Scientist: The target is the DUF397 domain-containing protein from Thermoproteus tenax.

Target sequence: MIAVLGANARGLPGIREIKSLDELASWELLVVVGDRDLAERVGAAFFTREEWNRFLEVYAAELTKESSRRIDQPPAP

Starting binder sequence: HSLNMVLIFYSKFRDERLARKYRPEAIRRFIRMLRRHRNNIRLLRFIRLIIRPLVRLVADKPEVREFFEELLRLIEEAIEEIEAEQQ

Computed backbone of the complex, before any changes:
């Protein structure tokens, strides 16, 4: 799961918004948006807000494509 | 945080020279990660799901795009192999 600090996850599966580093689980992949110094201090991936919004758009499209591929094993909506 | 390597590669490889220079080592580390986690197909499917948007985000930087396309090819092949074994 991705944990994002500094931006909205928009309710997408696989991405969780956190408000502080205390919320981070050891197995989560950390993305820091808008704060390069913090990202570097904690060894996280740094995204600008614009990059994060573009990532979410493409990620959401890939989620829809993945669901279409698994038609005969429907997840509960 | 070896699982976060793909997102960290994206953050660092915005420069095509860095992608070219670091590519052989990055590919080797990615292959090792795939082999270490080949019993966790849900994790590999999630990493594939992350790589696909990254390929589109770097489409205007050919050498960075080629790097992430290679990562995508490698993880798709690993997933297909595991899925075939489960049939």
């Amino acid at each position: 799961m991705i944990a994002v600090l500094g931006a909205n996850a928009r309710g997408l599966p696989g991405i969780r918004e956190i408000k502080s580093l205390d919320e981070l689980a050891s197995w989560e992949l950390l993305v820091v948006v808008g704060d390069r110094d913090l990202a570097e201090r904690v060894g996280a991936a740094f995204f600008t807000r614009e990059e994060w919004n573009r990532f979410l758009e493409v990620y959401a499209a890939e989620l829809t494509k993945e669901s279409s591929r698994r038609i005969d094993q429907p997840p509960a909506p | 945080h070896s699982l976060n390597m793909v997102l960290i590669f994206y953050s660092k490889f915005r420069d095509e020279r860095l992608a070219r220079k670091y590519r052989p080592e990055a590919i080797r580390r990615f292959i090792r990660m795939l082999r270490r986690h080949r019993n966790n197909i849900r994790l590999l499917r999630f990493i594939r799901l992350i790589i696909r948007p990254l390929v589109r985000l770097v489409a205007d930087k050919p050498e960075v795009r080629e790097f992430f396309e290679e990562l995508l090819r490698l993880i798709e092949e690993a997933i297909e192999e595991i899925e075939a074994e489960q049939q």

Colleague: All structures and effects here come from comparing computed models, not from measurements.

Scientist: The first step changes the binder by H1S, S11L, I50A and L54Y. What happens?

Colleague: Predicted affinity decreases sharply. In the starting binder, S11 in helix 1 hydrogen-bonds to the backbone of target F46, while I50 and L54 in helix 3 lie against target F55. Leucine's side chain cannot hydrogen-bond, and alanine and tyrosine may fit the hydrophobic patch poorly. The variant cannot be placed reliably on the target, so these are inferences.

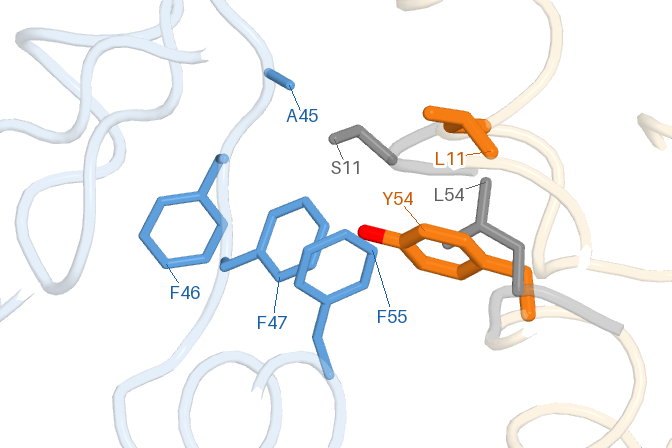
S11L and L54Y laid onto the earlier pose, with old side chains gray, new ones orange, and target A45, F46, F47 and F55 blue. Dashes in these pictures mark polar contacts in a single prediction; the text follows the consensus of the predictions, so the two can differ.

Scientist: Back on the starting design, what about N4S, F46M and R56Y?

Colleague: That set is computed to be unfavorable. Binder N4 rests on target L29 and hydrogen-bonds to the L30 backbone; the shorter serine only grazes L29. Binder F46 covers target M1, I2 and G14, whereas methionine just brushes G14 and Y59. Tyrosine at 56 still meets target V58 but loses the salt bridge to E62. Any of these losses could matter.

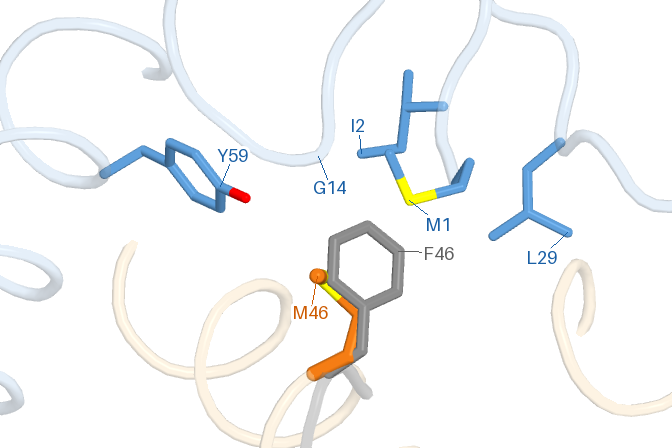
F46M with target M1, I2, G14 and Y59.

Scientist: And F46T, L49Y and L54Y, all in helix 3?

Colleague: There is a large decrease in predicted affinity, and no dependable binding arrangement emerges. Threonine removes the ring that covered target M1, I2 and G14. The tyrosines bring bulk and hydroxyl groups where binder L49 met target Y59, E62 and L63, and binder L54 met target F55. Together they probably spoil the helix's nonpolar fit.

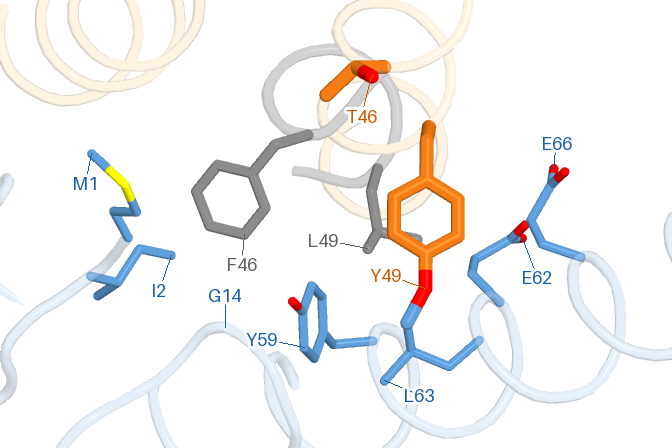
L49Y and F46T with target M1, I2, G14, Y59, E62 and L63.

Scientist: How do Y10R, S11L, R14F and P53F fare?

Colleague: They are computed to be strongly unfavorable, leaving the binder's placement uncertain. Originally, binder Y10 lies against target F47 and E51, S11 bonds to the target backbone, and R14 pairs with target E51. Binder P53 nestles among target F55, V58 and Y59, where phenylalanine may be too large, though the four effects can't be separated.

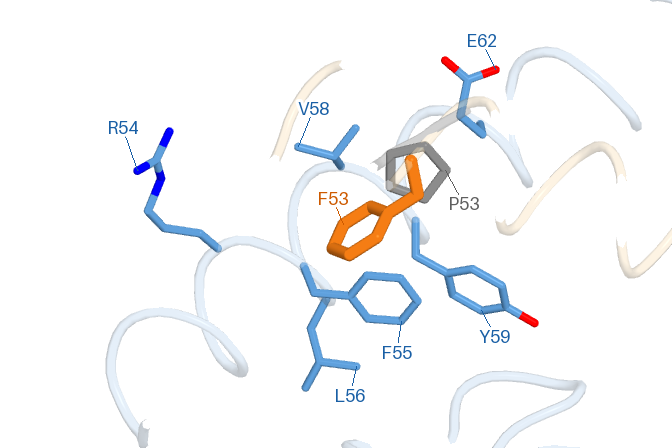
P53F laid onto the earlier pose, with target F55, V58, Y59 and E62.

Scientist: What does R52T do alone?

Colleague: Predicted affinity is about unchanged, so the starting design stays. Threonine in helix 3 keeps the contact with target E62. It gives up a salt bridge to target E66 but also removes a positive charge near target R69, and those effects may cancel.

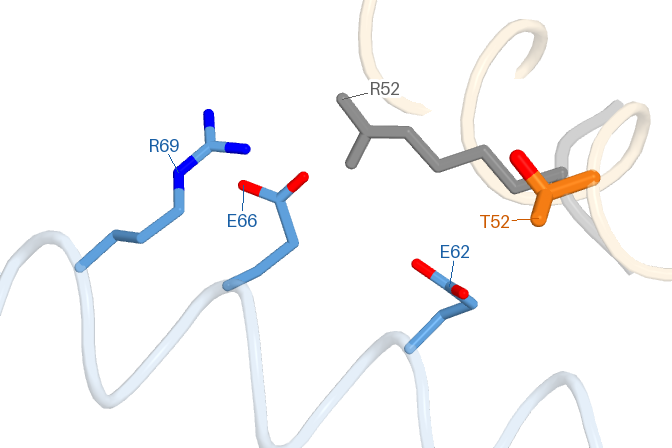
R52T with target E62, E66 and R69.

Scientist: And its neighbor, P53V?

Colleague: Predicted affinity increases, making this the best design so far. Valine keeps proline's contacts with target F55, V58 and Y59 and adds E62. Binder R56 now also presses against target E62, and binder L57 against target V58, although a few contacts disappear, including binder I50 with target F55. A compact nonpolar side chain seems to suit this site, and replacing proline may also make helix 3 more regular.

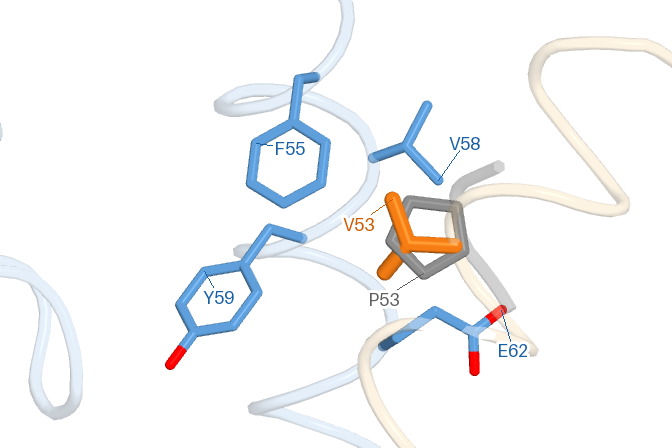
P53V with target F55, V58, Y59 and E62.

Scientist: With V53 carried forward, what comes of N4H, I8V and L57P?

Colleague: Predicted affinity decreases steeply, with no trustworthy model of the complex. Histidine may not reproduce binder N4's bond to the target L30 backbone, and valine shortens a side chain lying on target A44 and A45. Proline replaces the leucine against target R54, F55 and V58, and could distort helix 3 because it lacks a backbone hydrogen-bond donor.

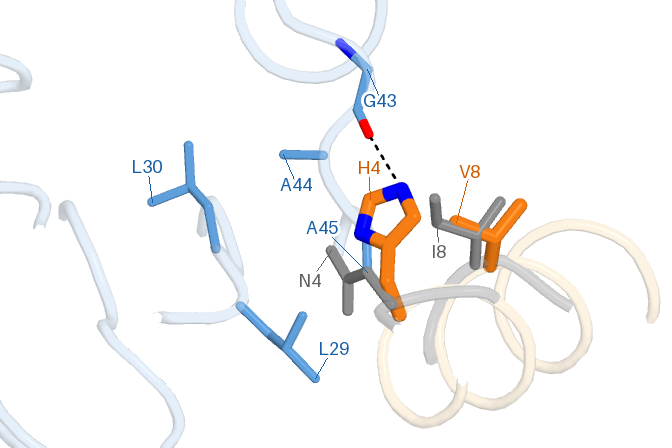
N4H and I8V with target L29, L30, A44 and A45.

Scientist: The next step is N4I, L49A and L54M. What is the result?

Colleague: It is computed to be highly unfavorable. The binder's position is unresolved, so only the old contacts offer clues. Isoleucine lacks the amide that bonded to target L30, alanine probably can't span target Y59, E62 and L63, and methionine puts a more flexible chain beside target F55.

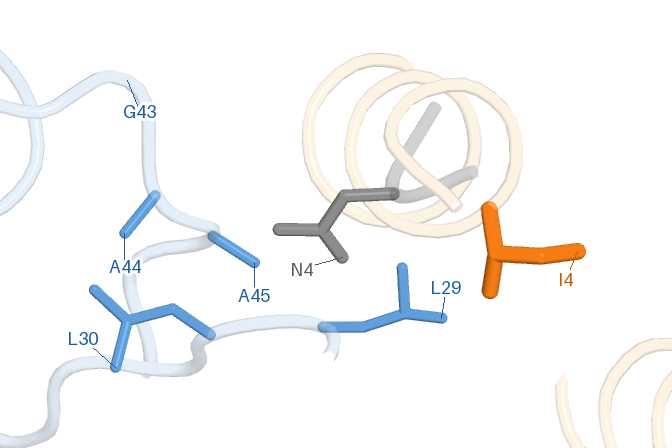
N4I with target L29, L30, G43, A44 and A45.

Scientist: What about H1M, L7R, R14I and R48G?

Colleague: Predicted affinity decreases greatly, and the binder shifts. Its L7 sat among target I2, L29 and F55, a nonpolar patch likely to disfavor a charge; arginine only skims target G43. Isoleucine at 14 loses the salt bridge to target E51. Binder positions 1 and 48 have no lasting contact before or after, though glycine could loosen helix 3.

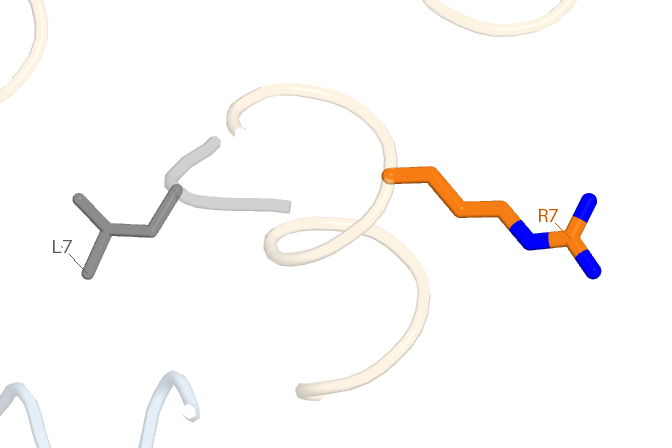
L7R, with the old binder laid onto the new pose.

Scientist: And L7Q, R45N, L49G and E83D?

Colleague: These are computed to be very unfavorable, and no reliable complex results. Glutamine puts a polar group where leucine met target I2, L29 and F55, and glycine deletes the side chain that lay on target Y59, E62 and L63. Those seem likelier causes than changing binder R45, which sat near the like charge of target R70, or binder E83, which had no stable contact.

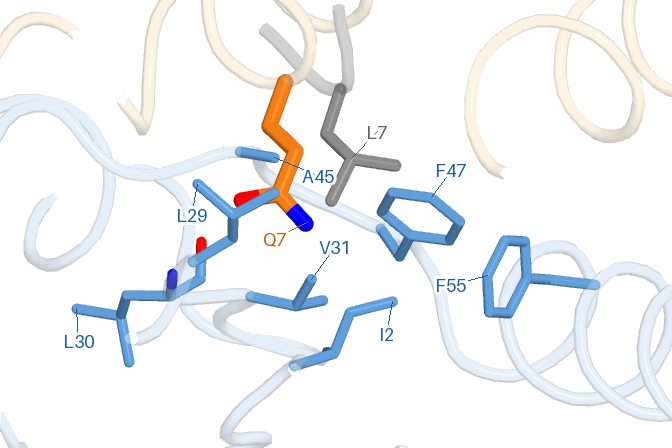
L7Q with target I2, L29, F47 and F55.

Scientist: What follows from H1Q, N4L and R14Y?

Colleague: A large decrease in predicted affinity. Leucine at 4 still touches target L29 but cannot bond to the L30 backbone, and tyrosine at 14 loses the pairing with target E51. Binder L7 also slips off target I2. Every replacement of N4 so far accompanies a decrease, which suggests its amide matters, though none isolates it.

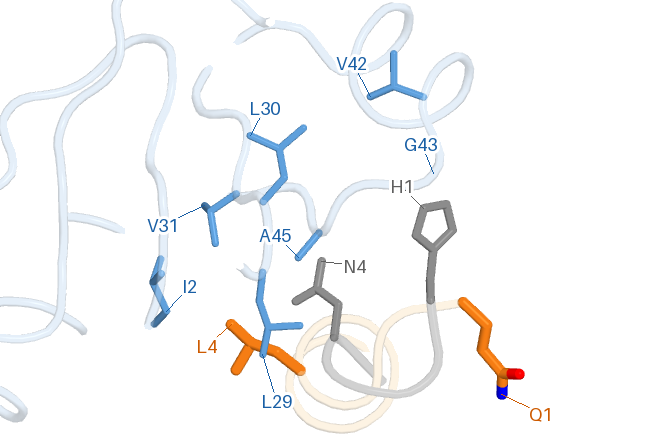
N4L and H1Q with target I2, L29, L30 and V31.

Scientist: What about H1Q by itself?

Colleague: It is computed to be roughly neutral and isn't kept. Neither residue in this terminal loop holds a contact with the target. That points to N4L, R14Y or both as the source of the previous decrease.

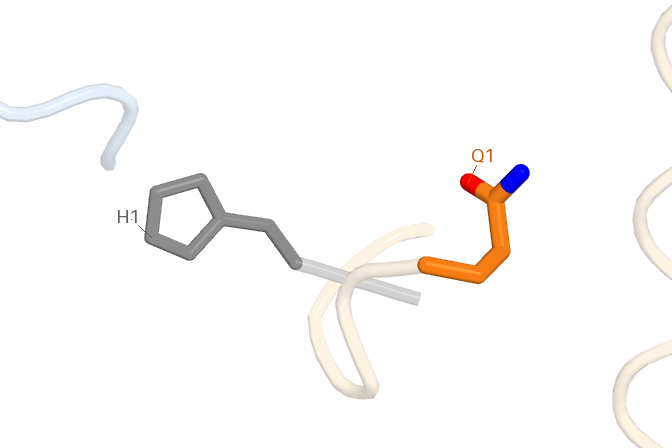
H1Q, with the old binder laid onto the new pose.

Scientist: And L57Y by itself?

Colleague: Predicted affinity decreases sharply. Tyrosine still meets target R54 and F55, and even adds a hydrogen bond to the E51 backbone, but it loses V58. The contacts don't fully explain so large a drop. Leucine's shape may simply fit this helical surface better, and an added hydrogen bond need not mean a gain.

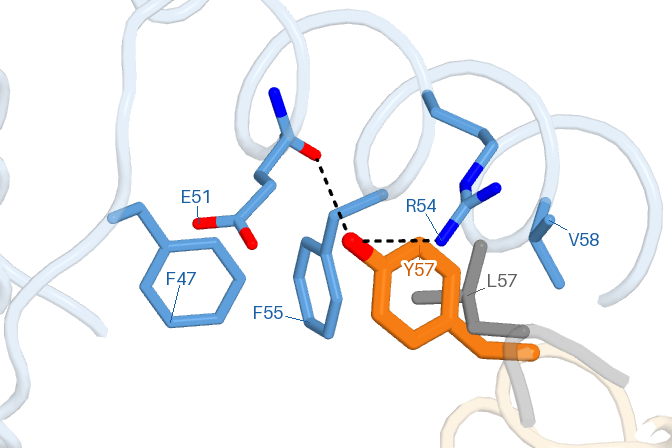
L57Y with target E51, R54, F55 and V58.

Scientist: How does the step with L3A, I8N, R14F and R29Q turn out?

Colleague: It is computed to be favorable, and all four changes enter the best design so far. Binder I8 lay on target A44 and A45; asparagine instead hydrogen-bonds to the backbone of G43 and A45. That is a plausible source of the gain, though it isn't isolated. Alanine at 3 gives up target W27, while binder H1 settles onto target W27 and L29. Binder F14 and Q29 make no persistent contact, so the salt bridge to target E51 is dispensable in this setting.

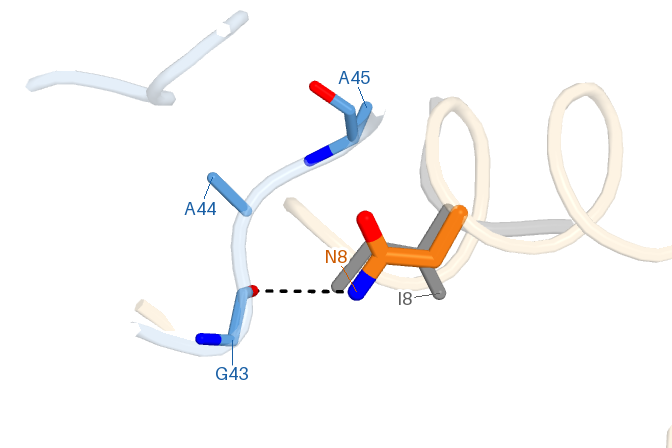
I8N with target G43, A44 and A45.

Scientist: From there, what do H1R, A3L and V53Y do?

Colleague: Predicted affinity decreases greatly, and the binder has no credible placement. Tyrosine may overfill valine's site among target F55, V58, Y59 and E62, as suspected for phenylalanine. The other two changes could also disturb binder H1's seat on target W27 and L29.

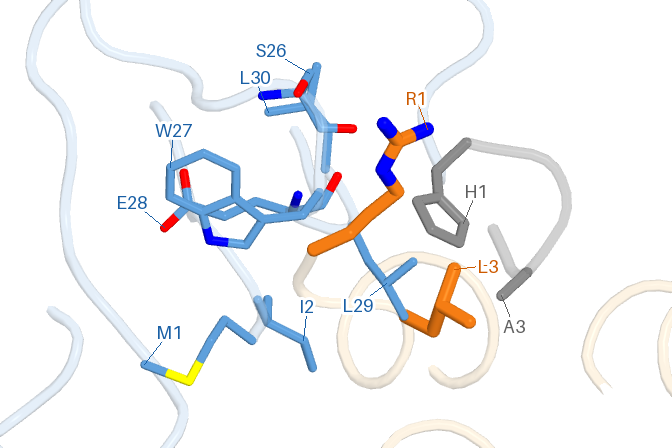
H1R and A3L laid onto the earlier pose, with target S26, W27, E28 and L29.

Scientist: What about H1Q, E25K and A78L?

Colleague: Predicted affinity increases, and all three are carried forward. Glutamine trades histidine's packing on target W27 and L29 for glancing contacts with S26, E28 and L29. Binder positions 25 and 78, in helices 2 and 4, have no regular contact before or after. The contacts don't explain this gain, and H1Q alone was neutral in an earlier design.

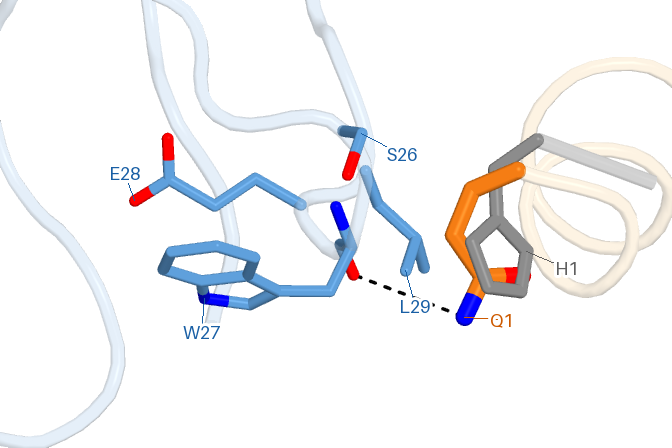
H1Q with target S26, W27, E28 and L29.

Scientist: And L7Y, R45N and L54V?

Colleague: The combination is computed to be strongly unfavorable. Tyrosine at 7 leaves target I2 and F47 and bonds to the backbone of E28 and L29. The binder shifts, losing the bonds from its N4 to target L30 and its N8 to target G43. The shorter valine no longer reaches target F55, and position 45 makes no stable contact either way. The large ring may be displacing helix 1.

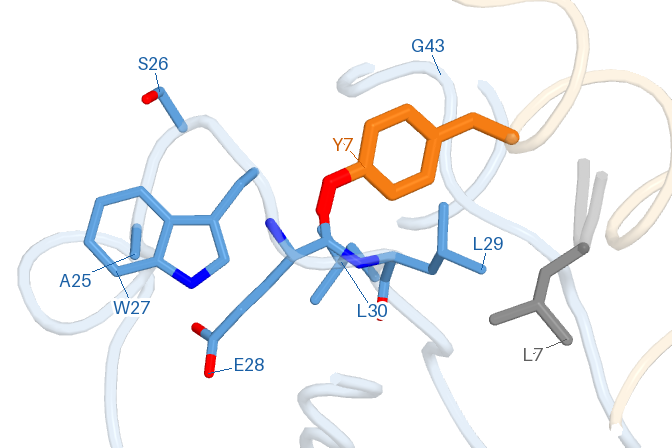
L7Y, with the old binder laid onto the new pose, beside target E28, L29, L30 and G43.

Scientist: What happens with N8M, F46L and R52K?

Colleague: Predicted affinity decreases steeply. Methionine lies on target G43, A44 and A45 without asparagine's hydrogen bonds. Leucine at 46 retains only target M1, whereas phenylalanine also reached I2, G14 and Y59. Lysine preserves the salt bridge to target E66, so the first two changes are the likelier causes.

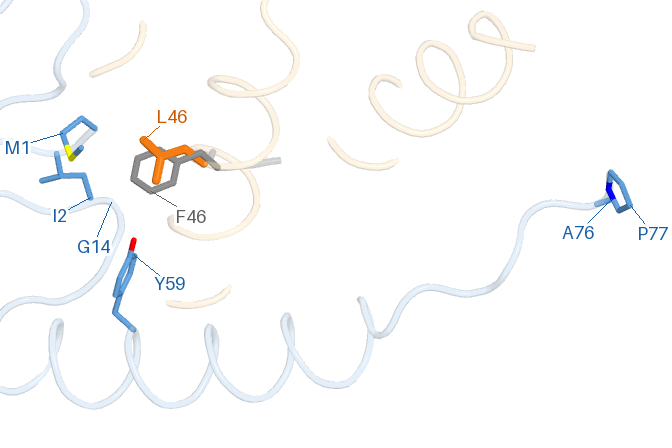
F46L with target M1, I2, G14 and Y59.

Scientist: Which design is best overall?

Colleague: The one carrying H1Q, L3A, I8N, R14F, E25K, R29Q, P53V and A78L. Its predicted affinity is far above the start's, and its interface is modelled with confidence.

Final binder sequence: QSANMVLNFYSKFFDERLARKYRPKAIRQFIRMLRRHRNNIRLLRFIRLIIRVLVRLVADKPEVREFFEELLRLIEELIEEIEAEQQ

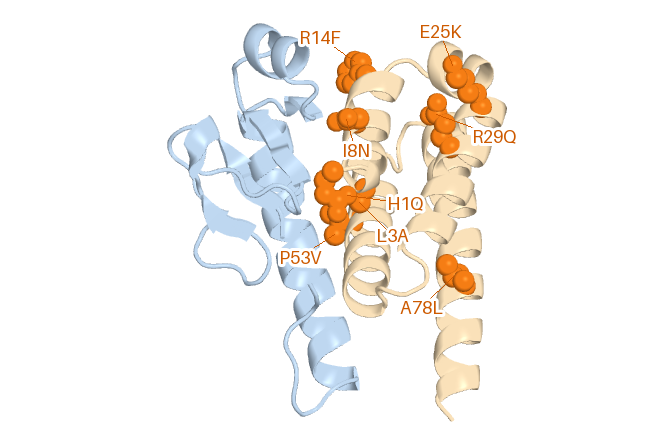
The final complex, with the target pale blue, the binder pale orange and side chains that differ from the start as orange spheres.

Scientist: So what does this target want from a binder?

Colleague: The predictions favor an interface built on helices 1 and 3, though much of the evidence comes from grouped changes. In helix 1, they favor small polar side chains that bond to the target backbone: N4 to target L30, N8 to target G43 and A45, and S11 to target F46. Alongside these, binder L7 fills the nonpolar patch of target I2, L29 and F47, and binder Y10 meets target F47 and E51.

In helix 3, they favor an aromatic F46 over target M1, I2, G14 and Y59, then aliphatic L49, I50, V53, L54 and L57 along target I2, F55, V58 and Y59. Single changes support valine over proline at 53 and leucine over tyrosine at 57. Binder R56 supplies a positive charge for target E62, while the salt bridges from binder positions 14 and 52 appear optional.

The predictions argue against removing helix 1's hydrogen bonds to the target backbone, putting polar or charged residues at 7, trimming the hydrophobic side chains of helix 3, or crowding its aliphatic positions with aromatic rings.